User: What stands out on this target, a PilZ domain-containing protein from Planctomycetota, is a phenylalanine in a loop, where a binder can press greasy side chains against it. Here are the two chains.

Target: MTTHDETVHGTGFISSTLSISGGSPLDGSATLFQLDGERFGEMHSLVELAISDQALEGRTAAPLSAGAAVSLGFEAPGTPARHGEVVKCDPCGEGWRIGIRLADAA

Starting minibinder: SNIREDKELYWYYNILLDILEYFEEKKDEDLTEIMRIIIKSMDEDMTVEEFKPFFKMIREAHKEKRKEKNN

Predicted starting complex, target first:
């Protein structure tokens, strides 16, 4: 379990991503479906997933708008779909690192 | 026709259920009704190609709803 105090957690860099600090790698990819805005219905693949109780990070080929409401389906069997909101979209290598605040599972 | 036991189809089905819940929470009766019809229409024999037009229908219905609000 991650603590609320974000500390150096194996990276040694800036630990400013409070919502994902201490997240665990999640195997497989996810499909993101955009739920609102003029881009409603766009689908994007996310890879290199890291997940915690309240946040998901991943990499996608196209940028997403912060504030976008999204639904996420996971390739991993037995992993239910989640609602979320995009909170971060930063350039990262050849794509974009996306941070998503997840709604409560229940 | 044969069900391919296609995990990709289950993926899309789960997303459709989540979209239905989203519209129910927003109390958007028109889009909720459309989602229920789509989910009710799904068939075990449906291919991914036959399934994808439902997402286009959802997108078009949403776009039409947005135009009404902007006018």
């Amino acid at each position: 379990m991650t603590t609320h105090d974000e500390t150096v957690h194996g990276t040694g860099f800036i630990s400013s991503t409070l919502s994902i600090s201490g997240g665990s790698p999640l195997d497989g990819s996810a499909t993101l479906f955009q739920l609102d805005g003029e881009r409603f219905g766009e689908m994007h693949s996310l890879v290199e997933l890291a997940i915690s109780d309240q946040a998901l990070e991943g990499r996608t080929a196209a940028p997403l708008s912060a504030g976008a409401a999204v639904s996420l389906g996971f390739e991993a069997p037995g992993t239910p779909a989640r609602h979320g909101e995009v909170v971060k979209c930063d350039p990262c290598g050849e794509g974009w690192r996306i941070g998503i605040r997840l709604a409560d599972a229940a | 026709s044969n069900i391919r036991e296609d995990k990709e189809l289950y993926w899309y089905y789960n997303i459709l259920l989540d979209i239905l819940e989203y519209f129910e929470e927003k109390k958007d009766e028109d889009l909720t009704e459309i989602m229920r019809i789509i989910i009710k229409s799904m068939d075990e024999d449906m291919t991914v190609e036959e399934f994808k037009p439902f997402f286009k229908m959802i997108r078009e219905a949403h776009k039409e709803k947005r135009k009404e609000k902007n006018n």

The phenylalanine I mean is the target's F40. How does the starting binder sit around it?

Model: Two of the binder's helices share the work. From helix 1, F23 packs against the target's F40; from helix 3, I58 and H62 do the same. Further along helix 1, W11, I15 and I19 cover a greasy strand surface that includes the target's T31, F33 and G73, and F55 on helix 3 also meets F33. The binder's D18 serves a more polar corner, hydrogen bonding to the target's S71 and H83. Every structure and verdict here is computed; none has been measured in a lab.

User: Take four changes at once: I19V and E21L on helix 1, I58V and H62K on helix 3. What happens?

Model: Together they are predicted to destabilize the complex, so the starting binder remains the working design. Before the change, I19 packs on the target's F33 and L35, I58 on F40, and H62 on G37 and F40, while E21 only grazes H83. Afterwards the model settles on no trustworthy arrangement, so the new contacts can't be read. Trimming two isoleucines to valine may cost greasy contact, but the round can't say which change matters.

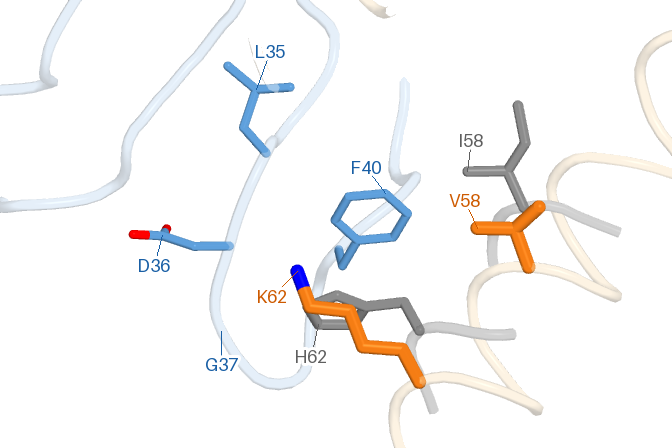
The binder's H62K and I58V near the target's L35, D36, G37 and F40, with old side chains in gray, new ones in orange and target residues in blue. In every panel, a dashed line is a polar contact in that particular model; some don't hold up in repeat predictions, and the text doesn't count them.

User: And W11T, I15S and E21P, all on helix 1?

Model: This trio is predicted to be harmful, and the working design stays put. W11 had packed on the target's F74 and E75 and hydrogen bonded to the backbone of F74; I15 had packed on T31, F33 and G73. The prediction gives no reliable pose for their replacements. Swapping two greasy side chains for small polar ones probably weakens the hold on this surface, though the proline at 21 could be to blame as well.

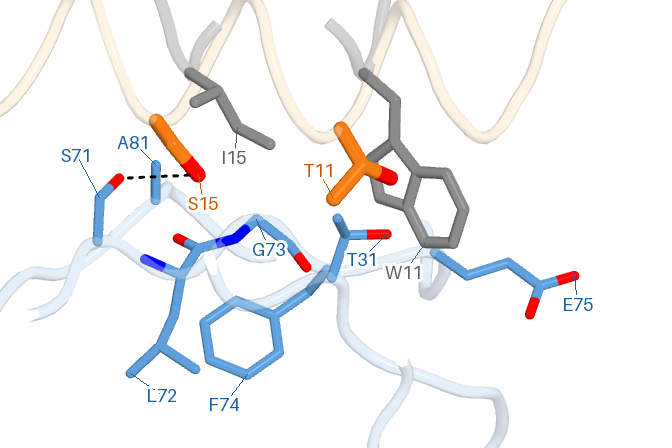
The binder's I15S and W11T beside the target's T31, G73, F74 and E75.

User: Next, D18N on helix 1 with R59M and H62F on helix 3.

Model: The set is predicted to destabilize the complex and is not kept. D18 is the binder's polar anchor, bonded to the target's S71 and H83 and also touching A81. Asparagine is nearly the same size but has no charge, which may matter beside H83 and its neighbor R82. H62 had packed on G37 and F40, and R59 had only light contact near F40. With no dependable pose for the variant, blame can't be divided among the three.

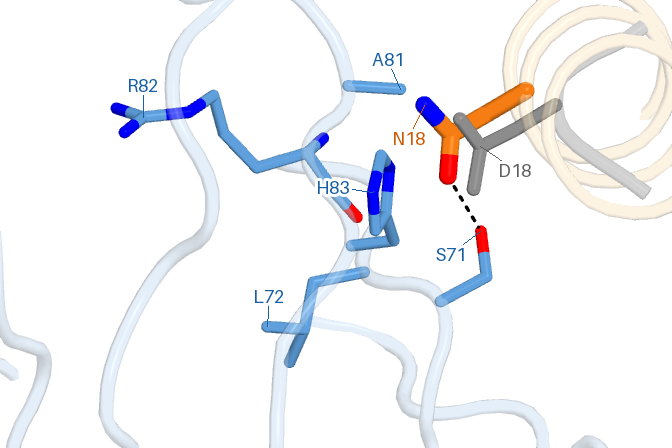
The binder's D18N facing the target's S71, A81, R82 and H83.

User: What about N14Q, D18W and F23L, all along helix 1?

Model: Again the combination is predicted to be harmful, so the working design is unchanged. N14 had little to lose, merely brushing the target's A81. D18 gives up its charge for a large aromatic ring where it had been bonded to S71 and H83, a likely poor trade. F23 had packed on F40, and leucine is no longer aromatic. The variant's own contacts are too uncertain to describe.

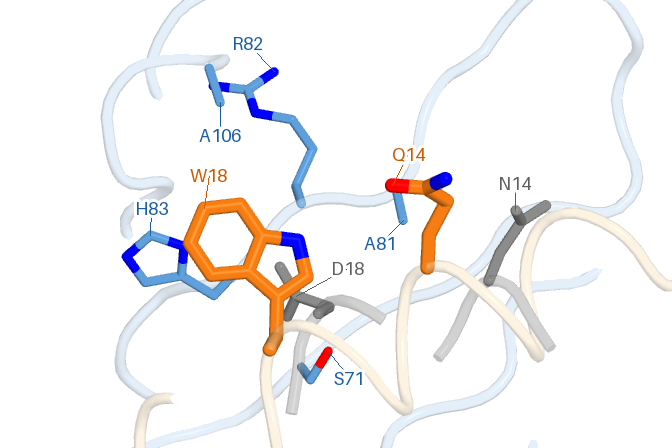
The binder's D18W and N14Q near the target's S71, A81, R82 and H83.

User: Then W11Y on helix 1, with F55V and R66V on helix 3?

Model: These three are predicted to destabilize the complex, and none is carried forward. W11 had contacted the target's F74 and E75, F55 had packed on F33, and R66 on G37 and E38. No clear pose emerges to show what the new side chains do. Losing the ring at 55 may leave F33 less well covered, but that is only one of three candidates.

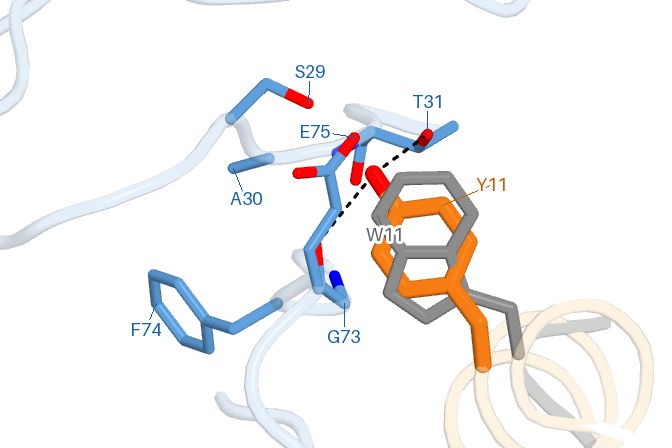
The binder's W11Y near the target's T31, G73, F74 and E75.

User: Now position 11 by itself: W11M.

Model: This one is predicted to stabilize the complex, and by a large margin, so M11 joins the working design. The tryptophan's hydrogen bond to the backbone of the target's F74 disappears. In exchange, M11 packs on T31 and G73 as well as F74 and E75. A slimmer, flexible, greasy chain seems to suit this stretch better than a broad ring, and since nothing else changed, the predicted gain belongs to this swap.

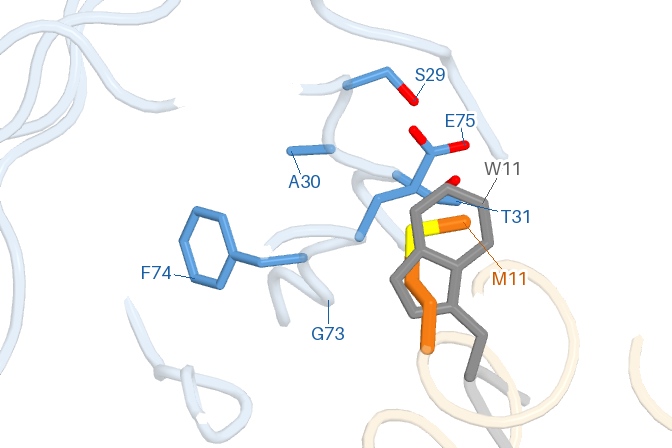
The binder's W11M against the target's T31, G73, F74 and E75.

User: With M11 in place, try H62Y on helix 3.

Model: It is predicted to be harmless: the result is about level, and H62 stays. Both side chains pack on the target's F40. Each is an aromatic ring, which may be why the exchange makes so little difference.

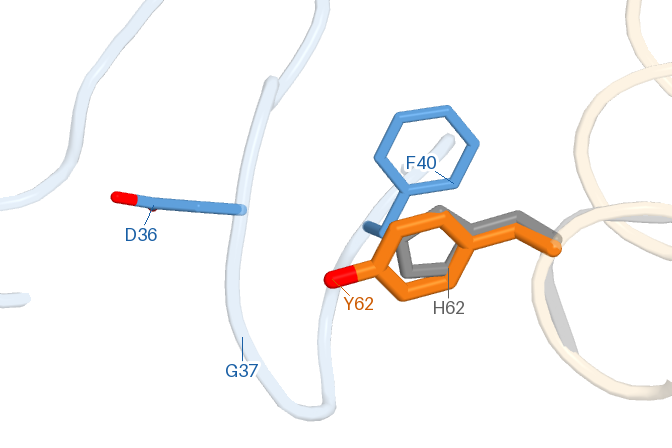
The binder's H62Y beside the target's D36, G37 and F40.

User: Back to position 11, with M11F.

Model: That is predicted to be severely harmful, so M11 stays. Methionine had been packing on the target's T31, G73, F74 and E75; with phenylalanine the model finds no convincing pose. Phenylalanine is greasy too, so greasiness alone is evidently not enough here. The rigid ring is the likelier problem, in keeping with tryptophan's poorer showing.

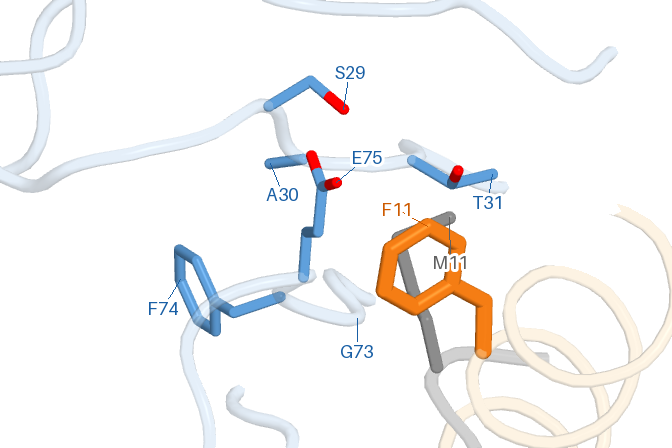
The binder's M11F near the target's T31, G73, F74 and E75.

User: And M11Q, which is flexible but polar?

Model: Glutamine is predicted to destabilize the complex, and the working design keeps methionine. This time the contacts are readable. Q11 packs on the target's T31, G73 and F74 and adds hydrogen bonds to T31 and to the backbone of G73, but loses E75. More hydrogen bonds do not bring a better prediction; placing a polar group in a largely greasy contact may cost more than they return.

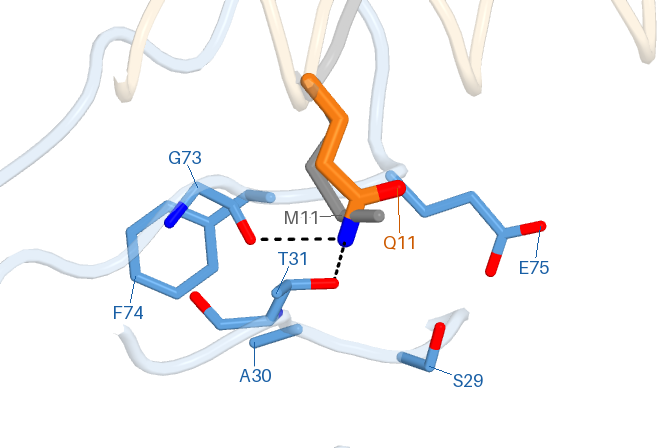
The binder's M11Q beside the target's T31, G73, F74 and E75.

User: How about Y10W on helix 1, together with I58L and H62Y on helix 3?

Model: As a group they are predicted to be harmless, with no real shift either way, and they are not adopted. Position 10 has no steady contact with the target before or after. L58 packs on F40 just as I58 did. Y62 does more than H62, adding D36 and a hydrogen bond to the backbone of G37. Elsewhere, D18 gains contact with R82, while M11 loses E75 and R59 loses G41. Those gains and losses may roughly cancel.

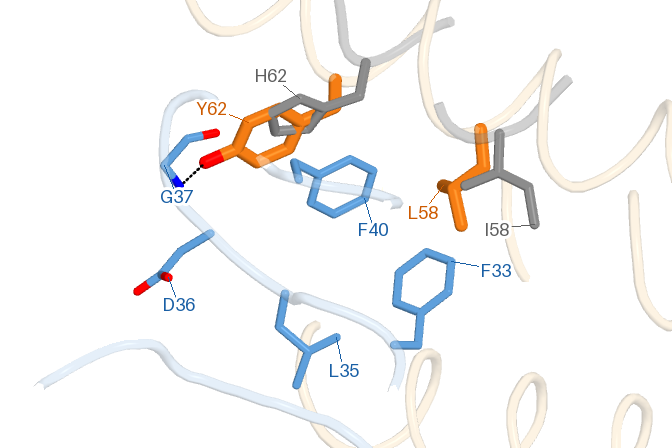
The binder's H62Y and I58L around the target's F33, D36, G37 and F40.

User: Next, N14P and D18L on helix 1, with R66M on helix 3.

Model: The trio is predicted to be strongly destabilizing, and the working design stands. L18 still packs on the target's S71, A81 and H83, and even adds R82, but the aspartate's side-chain hydrogen bonds to S71 and H83 are gone; only a bond from the binder's own backbone to H83 remains. P14 and M66 have little or no contact. Proline fits poorly inside a helix, so N14P is a suspect alongside D18L.

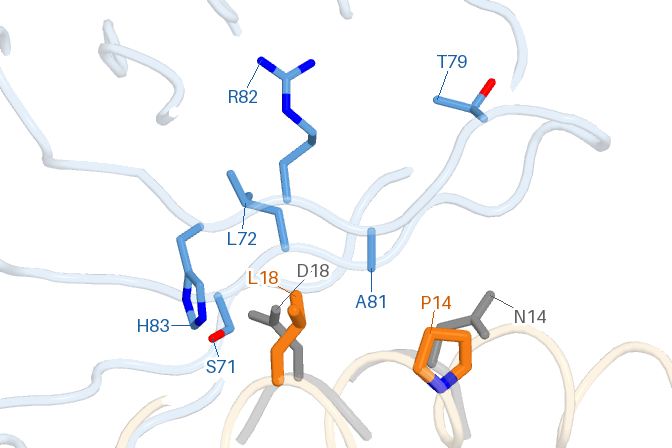
The binder's D18L and N14P near the target's S71, T79, A81, R82 and H83.

User: I15Q, D18N and I19W, all on helix 1?

Model: Predicted to be harmful, and heavily so; nothing is kept. I15 had packed on the target's T31, F33 and G73, I19 on F33, and D18 had held S71 and H83. The variant has no pose worth reading. Putting a polar glutamine on the greasy patch probably hurts, but three contact positions changed together and their effects can't be separated.

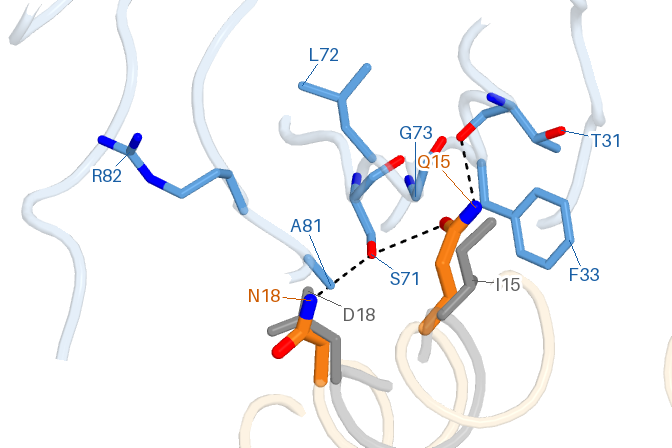
The binder's I15Q and D18N facing the target's T31, F33, S71, G73 and R82.

User: Now a single change on helix 3, R59Y.

Model: This is predicted to be harmless, leaving the complex about as stable as before, and R59 is retained. The arginine packs on the target's G41, whereas Y59 packs on F40. D18 and E21 also pick up contacts around R82 and H83. The contacts look slightly richer, yet they don't explain why the prediction fails to improve.

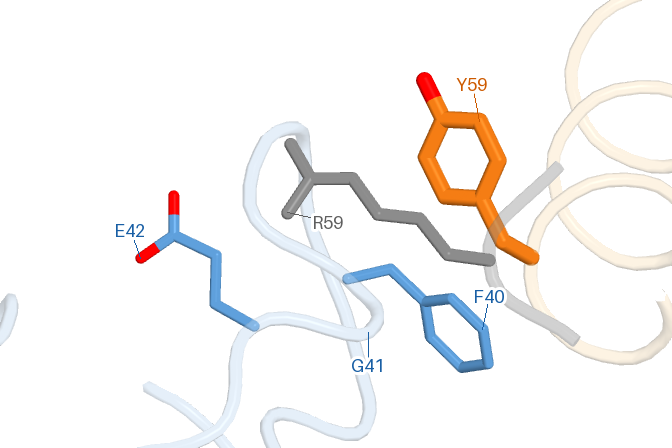
The binder's R59Y near the target's F40, G41 and E42.

User: F55S, also on helix 3?

Model: Here the complex is predicted to be greatly destabilized, so F55 remains. It packs on the target's F33 and M43; S55 loses F33 and hardly reaches M43. A small polar side chain can't replace that greasy bulk, and as the only change, it carries the predicted loss alone.

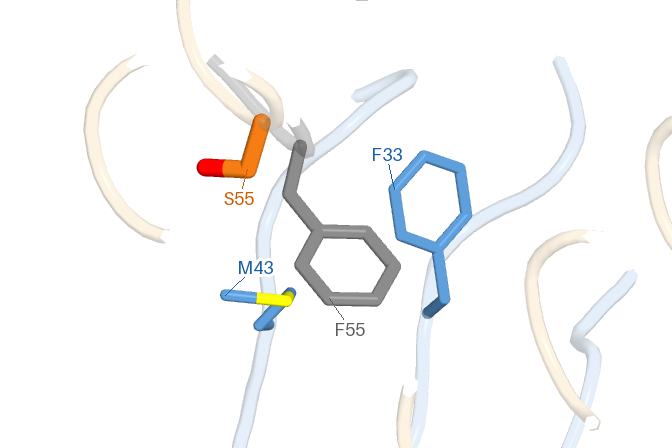
The binder's F55S beside the target's F33 and M43.

User: Let's combine K7R on helix 1 with R59A, H62Y and K63F on helix 3.

Model: The four together are predicted to be helpful, a clear gain, and all enter the working design. R7 now packs on the target's P77, A59 on F40, and F63 on E38 and F40, where K63 had no steady contact. Y62 keeps F40 and adds a hydrogen bond to the backbone of G37. H62Y made no difference alone, so the extra aromatic contact from F63 is a plausible contributor, though no round isolates it.

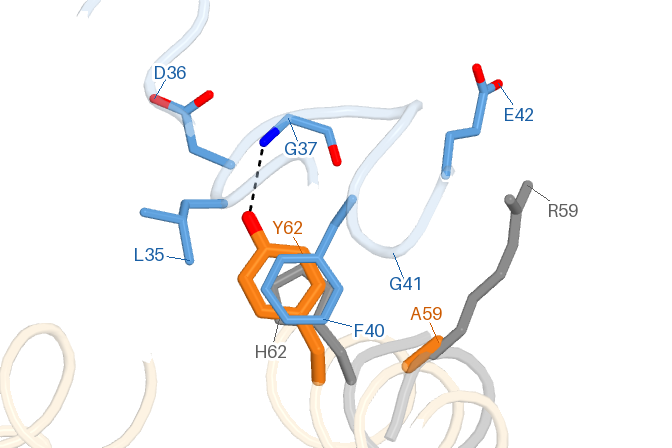
The binder's H62Y and R59A around the target's D36, G37, F40 and G41.

User: On that design, what does I58M do?

Model: It is predicted to destabilize the complex badly, and I58 is kept. Isoleucine packs on the target's F40; M58 has no steady contact at all. Other binder residues shift too: Y12 moves from M43 to F33, and R7 lets go of P77. Losing the grip on F40 is the likeliest reason, and it shows that a methionine welcome at position 11 need not work at 58.

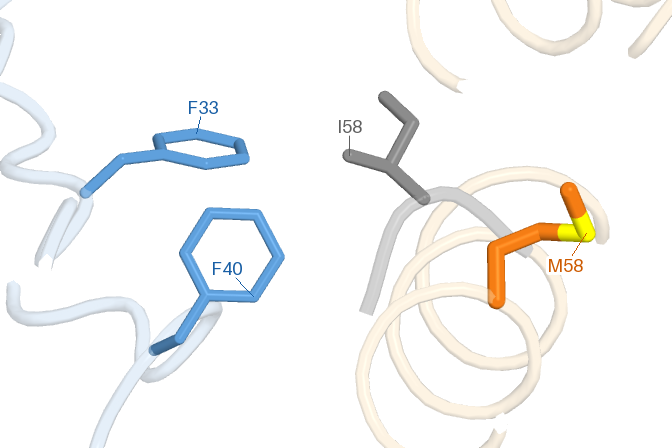
The binder's I58M near the target's F33 and F40.

User: And I58L, with I39F on helix 2 and E50S on helix 3?

Model: This set is predicted to stabilize the complex, a plain improvement, and all three changes are carried forward. L58 packs on the target's F33 as well as F40. Positions 39 and 50 have no steady contact before or after. D18 and E21 gain contacts at R82 and H83, while M11 gives up E75. The wider greasy contact from L58 may help, but I58L came without a gain in an earlier group, so the credit stays shared.

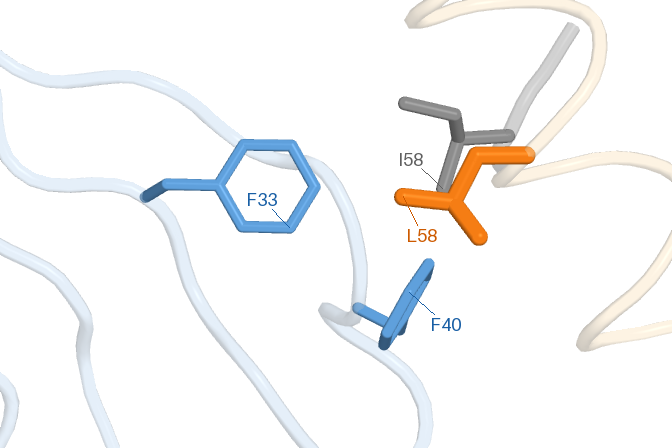
The binder's I58L against the target's F33 and F40.

User: What about K65V on helix 3?

Model: It is predicted to be harmless, with no meaningful change, so K65 stays. Neither side chain has steady contact with the target, which fits the flat result. Nearby, R66 gains a hydrogen bond to the backbone of G37, without a visible benefit.

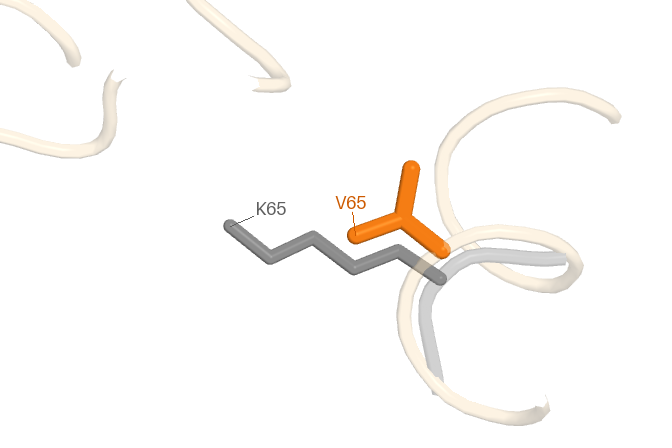
The binder's K65V, with no target residue close enough to be drawn.

User: So which design comes out best overall?

Model: The one carrying K7R, W11M, I39F, E50S, I58L, R59A, H62Y and K63F. It is predicted to be far better than the starting binder, with a confidently modelled interface, though whether it really binds is unknown.

Best design: SNIREDRELYMYYNILLDILEYFEEKKDEDLTEIMRIIFKSMDEDMTVESFKPFFKMLAEAYFEKRKEKNN

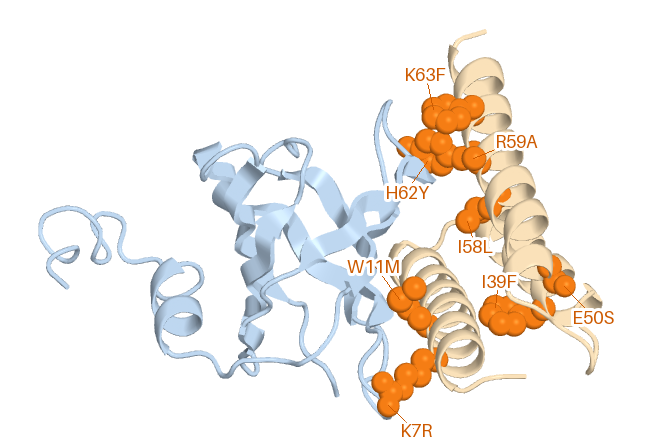
The whole final complex, with the target in pale blue, the binder in pale orange and the side chains that differ from the start as orange spheres.

User: What, then, does this target want from a binder?

Model: The predictions favor a greasy face with one charged corner. At position 11, facing the target's T31, G73 and F74, they favor a slim, flexible, greasy methionine. Phenylalanine and glutamine each lose to it when tested alone, and tryptophan is far behind.

Position 55 needs greasy bulk against F33 and M43; phenylalanine serves, and serine is strongly disfavored. Position 58 should reach F40, and F33 if possible. Isoleucine and leucine both manage it, while methionine does not. Around the same F40, an aromatic at 62 is well tolerated, with tyrosine able to reach G37 too, and F63 looks promising but was never tested alone.

At the polar corner, aspartate at 18 is the safest choice beside S71, R82 and H83. Asparagine, tryptophan and leucine all appear in losing groups, though always with other changes. The same caution covers I15 and I19: keep them greasy and of similar size, since every group that altered them did worse.

What to avoid, then, is a rigid ring at 11, polar side chains on the greasy patch, and proline within helix 1, the last being an inference from mixed groups. Nor should extra hydrogen bonds be taken as a gain in themselves: Q11 formed them and was still predicted to bind less well.